# Minibinder design against the Mason-Pfizer monkey virus RNase H domain

The binder covers a surface of helices and a connecting loop on the RNase H type-1 domain of the Mason-Pfizer monkey virus Gag-Pro-Pol polyprotein. This patch mixes aliphatic and aromatic side chains with exposed backbone groups. All structures and outcomes here come from computation, with no experimental measurement.

Target sequence: LNNALLVFTDGSSTGMAAYTLTDTTIKFQTNLNSAQLVELQALIAVLSAFPNQPLNIYTDSAYLAHSIPLLETVAQIKHISETAKLFLQCQQLIYNRSIPFYIGHVRAHSGLPGPIAQGNQRADLATKIVAS

Starting minibinder, 81 residues: QPRRPLTPEIVLEMMAPEDEDAREQIEDMREVARRSERASGEERRALLEETLEMTEDMMSENPDLREQLEFALETVREEMQ

The binder engages mainly through its N-terminal loop, helix 1, the loop after it, and helix 4. Each step makes replacements in the incumbent, the best design so far, and is compared with it.

## Helix 4 and the helix 1 region

Step 1 is I10V+E74N. Binder Ile10 rests on target Val74, while Glu74 touches target His79 and hydrogen-bonds to Ser81 and the Ile80 backbone. The variant is predicted to behave as a binder equivalent to the incumbent, which stays. Val10 keeps its contact, but Asn74 only grazes the target loop. New interactions, including a salt bridge from binder Glu78 to target Lys78, may offset the lost hydrogen bonds.

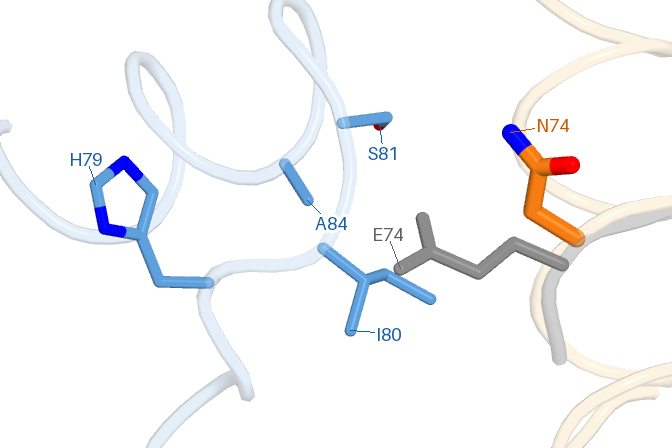
E74N beside target His79, Ile80 and Ser81, with the old side chain gray, the new one orange and target residues blue. The close-ups each come from a single predicted structure, whose polar contacts are dashed; some don't hold up in repeat predictions, and the text doesn't count them.

Step 2 is F71Y+E78Y, both in helix 4. Phe71 lies against target His79, Thr83, Ala84 and Phe87, and Glu78 hydrogen-bonds to His79. When the pair is introduced, the modelled complex is probably weaker, and the pair is dropped. Tyr78 touches His79, while Tyr71 retains only Thr83 and Ala84. The hydroxyl at position 71 may fit poorly in this largely nonpolar site.

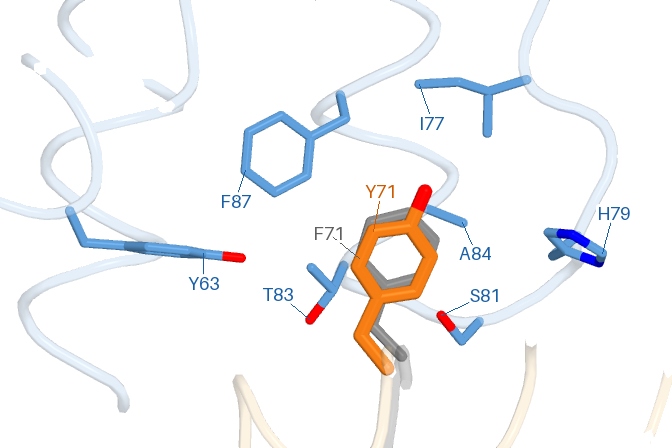
F71Y among target His79, Thr83, Ala84 and Phe87.

Step 3 is A16I+T75H. Ala16, just after helix 1, touches target Ala62 and His66, and Thr75 in helix 4 meets target His79. What the pair produces is essentially unaltered predicted binding, so it is not kept. Ile16 has the same partners and His75 adds a hydrogen bond to His79, but helix 1 loses packing against target Leu70 and Val74. Gains and losses may cancel.

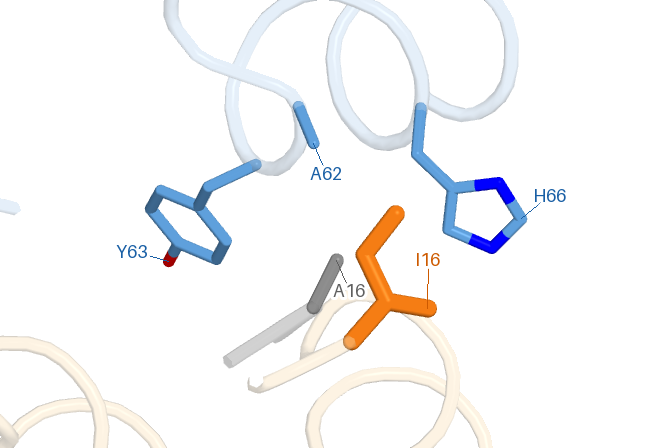
A16I beside target Ala62, Tyr63 and His66.

## The N-terminal loop and the interface rim

Step 4 is R4K. Binder Arg4 touches target Val74 and forms backbone-to-backbone hydrogen bonds with Thr73 and Ala75. Variant R4K is predicted to bind much like the incumbent, which remains. Lys4 preserves those interactions and adds packing against Thr73, suggesting that another long, flexible, positive side chain serves equally well.

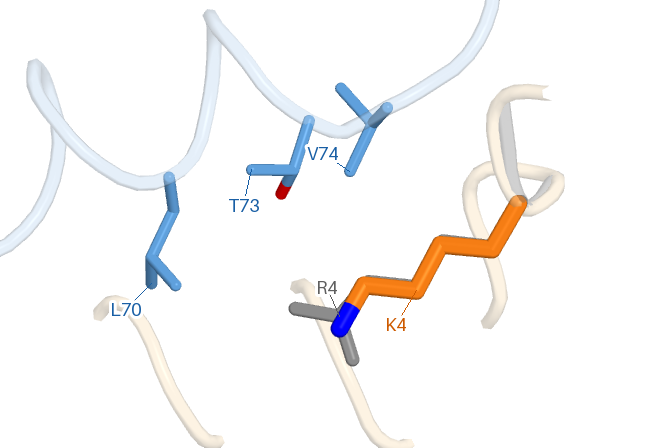
R4K beside target Leu70, Thr73 and Val74.

Step 5 is E67S, replacing a helix 4 glutamate that leans on target Leu37. With this replacement, the computed complex is about as tight as before, and Glu67 stays. Ser67 still reaches Leu37 and gains a backbone hydrogen bond to target Thr83, so the negative charge appears dispensable.

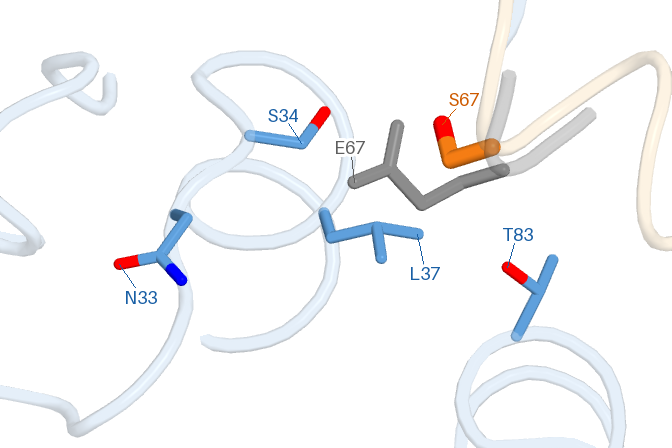
E67S near target Ser34, Leu37 and Thr83.

Step 6, A16S, changes the binder alanine facing target Ala62 and His66. What it produces is no appreciable change in expected binding, and it is not retained. Ser16 keeps both contacts. Since isoleucine is also accommodated, this position seems undemanding about size and polarity.

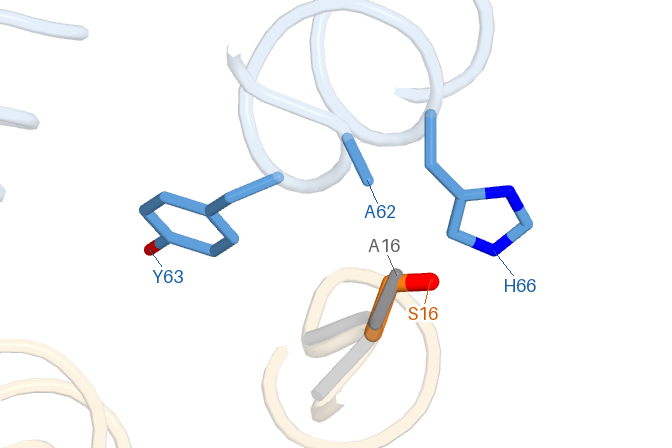
A16S beside target Ala62, Tyr63 and His66.

Step 7 is R4F, at the arginine whose backbone pairs with target Thr73 and Ala75. The variant behaves in prediction as a severely compromised binder and is discarded. It has no reliable placement on the target, so its contacts cannot be read. A rigid ring may disturb the backbone pairing that arginine and lysine both allow, or the positive charge may matter.

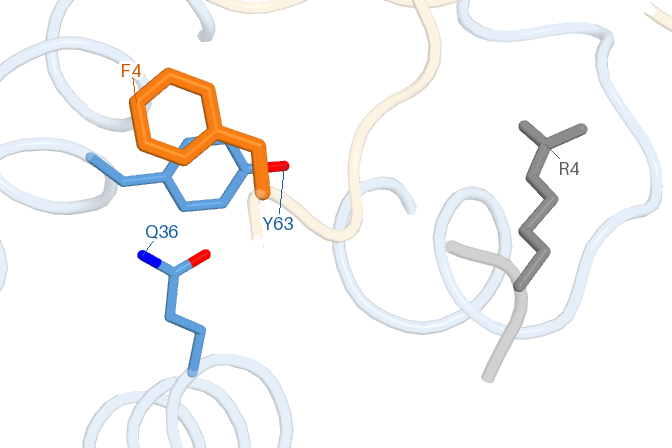
R4F with the old binder laid onto the new pose, near target Gln36 and Tyr63.

## Around target His66, His79 and Phe87

Step 8 is E13G+F71K. Binder Glu13 touches target Leu70 and makes a backbone hydrogen bond to His66, while Phe71 occupies the site beside target Phe87. When both are introduced, the predicted complex is far weaker, and the incumbent stands. No dependable binding arrangement emerges. Glycine could loosen helix 1 and lysine could put charge into a nonpolar site, but their effects are not separated.

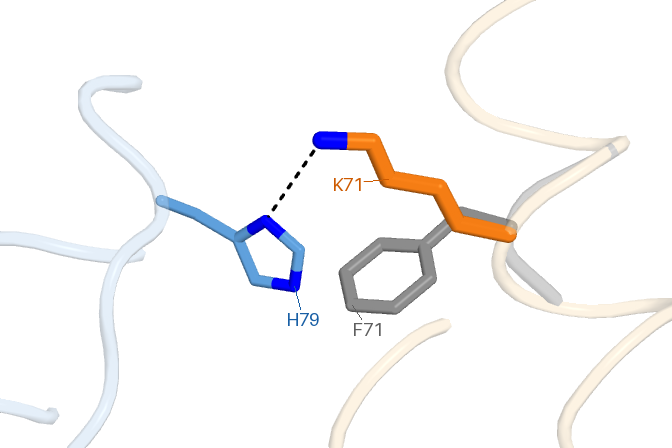
F71K with the old binder laid onto the new pose, near target His79.

Step 9 is E78Y alone, replacing the glutamate that touches and hydrogen-bonds to target His79. What E78Y produces is far tighter predicted binding, and this variant becomes the incumbent. Tyr78 lies against His79 without the hydrogen bond. Binder Leu6 also reaches His79 and Glu67 bonds to target Ser34, although both contacts appear in neutral variants too. Broad aromatic packing against the histidine is a likelier explanation, and the result points to F71Y as the liability in step 2.

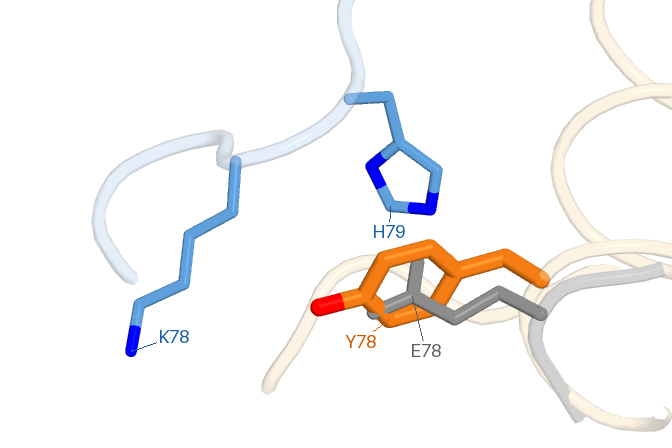
E78Y beside target Lys78 and His79.

Step 10 is M15F, in the loop after helix 1, where Met15 only brushes target Tyr63 and His66. The variant is modelled as a much poorer binder and is rejected. Phe15 makes equally faint contact. Despite some gains elsewhere, binder Arg4 loses its bond to target Thr73, Leu6 leaves target His79, and Met14 leaves target Phe87. The ring may shift how the binder sits.

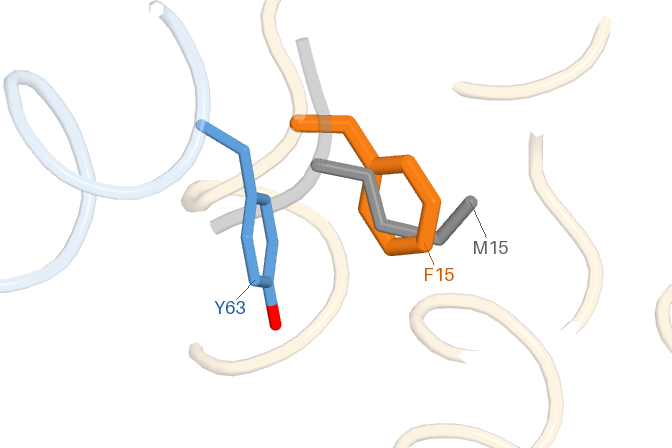
M15F beside target Tyr63.

## The nonpolar patch from target Val74 to Phe87

Step 11 is L6F+F71Y. Leu6, in the N-terminal loop, touches target Val74, Ile77 and His79, while Phe71 now meets target Thr83, Ala84 and Phe87. When the pair is introduced, the complex is expected to be far weaker, and the incumbent is unchanged. The binder's position becomes uncertain. Tyr71 is the likelier cause given step 2, though this pair alone cannot show it.

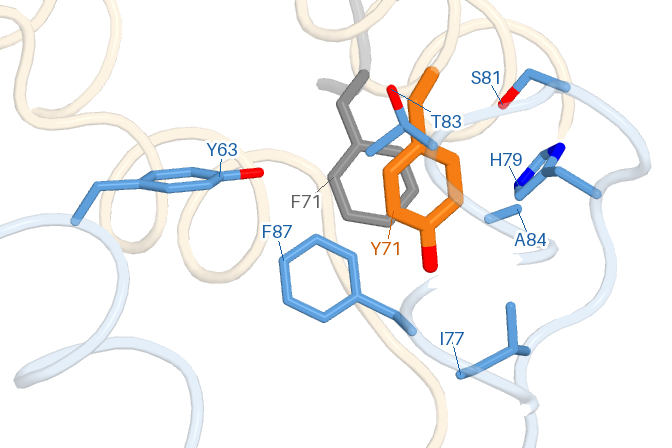
F71Y among target Ile77, Thr83, Ala84 and Phe87.

Step 12 is L6F+I10V, changing the same leucine and the helix 1 isoleucine that shares target Val74 with it. What the pair produces is slightly tighter computed binding, and both replacements are carried forward. Phe6 rests on target Ile77 and His79, and Val10 keeps Val74, though hydrogen bonds to the target backbone at Thr73 and Ile80 are lost. The smaller valine may make room for the ring, but neither replacement can be credited alone.

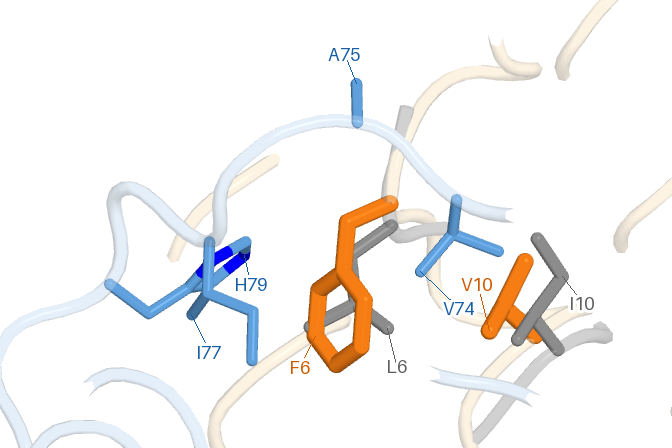
L6F+I10V beside target Val74, Ile77 and His79.

Step 13 is E37D+F71Y. Binder Glu37, in helix 2, has no persistent target contact, and Phe71 still sits against target Thr83, Ala84 and Phe87. The variant is predicted to be a badly compromised binder and is set aside. Its docking is too uncertain to interpret. An effect of Asp37 on the fold is possible, but the recurring trouble with Tyr71 suggests that its hydroxyl is unwelcome.

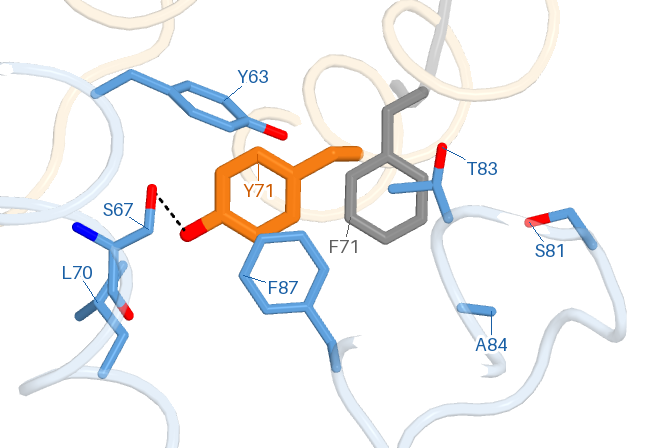
F71Y among target Tyr63, Thr83, Ala84 and Phe87.

## The end of helix 4 and the binder loops

Step 14 is M15P+Y78T. Met15 skims target Tyr63 and His66, and Tyr78 covers target His79. With both replacements, the modelled complex is much weaker, and neither is kept. No trustworthy contacts can be assigned. Threonine removes the favorable ring and proline may distort the loop, so either could be responsible.

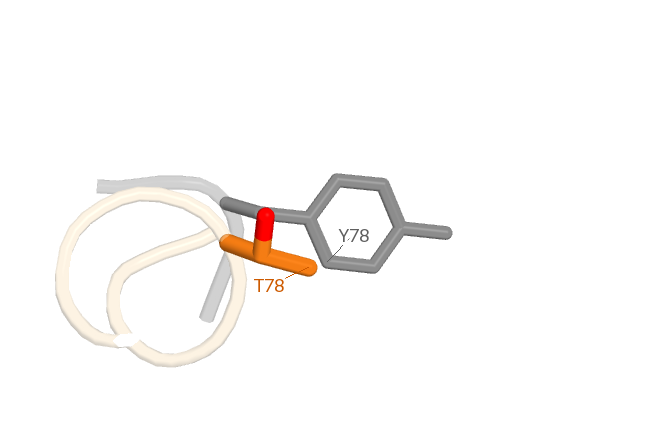
Y78T with the old binder laid onto the new pose, and no target residue close enough to draw.

Step 15 is D19E+T75V. Binder Asp19 is a loop residue without a lasting target partner, while Thr75 touches target His79. What the pair produces is tighter predicted binding, making it the incumbent. Glu19 also lacks a steady contact, and Val75 stays on His79. Binder Arg4 and Glu74 regain their bonds to the target backbone at Thr73 and Ile80, respectively. Exchanging threonine's hydroxyl for a methyl may improve packing, although an indirect contribution from Glu19 cannot be excluded.

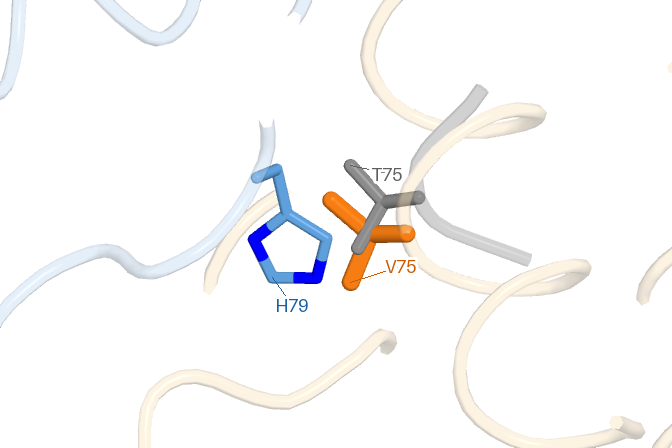
T75V beside target His79.

Step 16 is R3M+V75H. Binder Arg3 hydrogen-bonds to the backbone of target Glu72 and lies along Thr73, Val74, Ala75 and Tyr95, while binder Val75 touches target His79. When the pair is introduced, the computed complex is far weaker, and the incumbent stays. The variant finds no convincing orientation. Because His75 is tolerated in step 3, losing Arg3 is the more plausible cause, though the surrounding binder residues now differ.

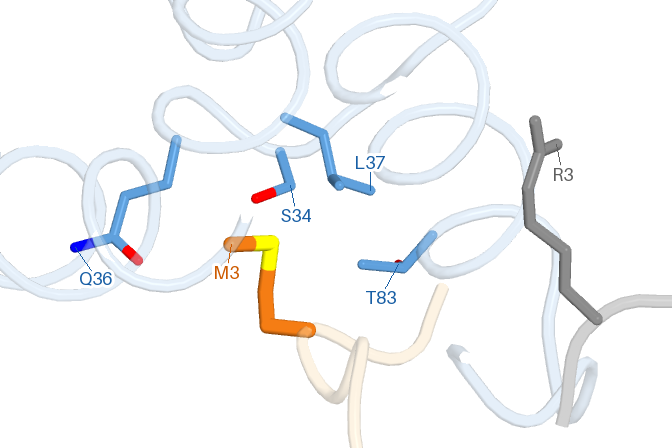
R3M with the old binder laid onto the new pose, near target Ser34, Gln36, Leu37 and Thr83.

## The whole interface

The best design comes from step 15 and carries L6F+I10V+D19E+T75V+E78Y. It is predicted to bind far better than the start, with a confidently modelled interface.

Final sequence: QPRRPFTPEVVLEMMAPEEEDAREQIEDMREVARRSERASGEERRALLEETLEMTEDMMSENPDLREQLEFALEVVRYEMQ

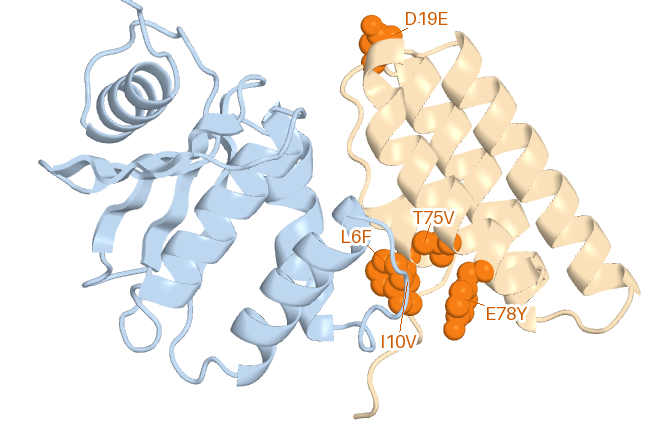
The final complex, with the target pale blue, the binder pale orange and side chains that differ from the start as orange spheres.

The predictions favor a binder that surrounds target His79 with aromatic and nonpolar side chains. Tyr78 has the clearest support, while Phe6 with Val10, and Val75 with Glu19, are supported only as pairs. They also favor phenylalanine at binder position 71, against target Thr83, Ala84 and Phe87. Binder Met14, never varied, adds packing against target Leu70 and Phe87.

The favored designs also hold the target's backbone through Arg3, a flexible positive residue at position 4, and Glu74, although the loss of that glutamate can apparently be offset. Binder positions 16 and 67 tolerate the replacements tried. The predictions argue against phenylalanine at positions 4 and 15 and, by inference from paired replacements, against tyrosine at 71. Lys71, Gly13, Pro15, Thr78 and Met3 appear only in pairs with far weaker predicted binding, so they are best avoided even though their individual effects are unresolved.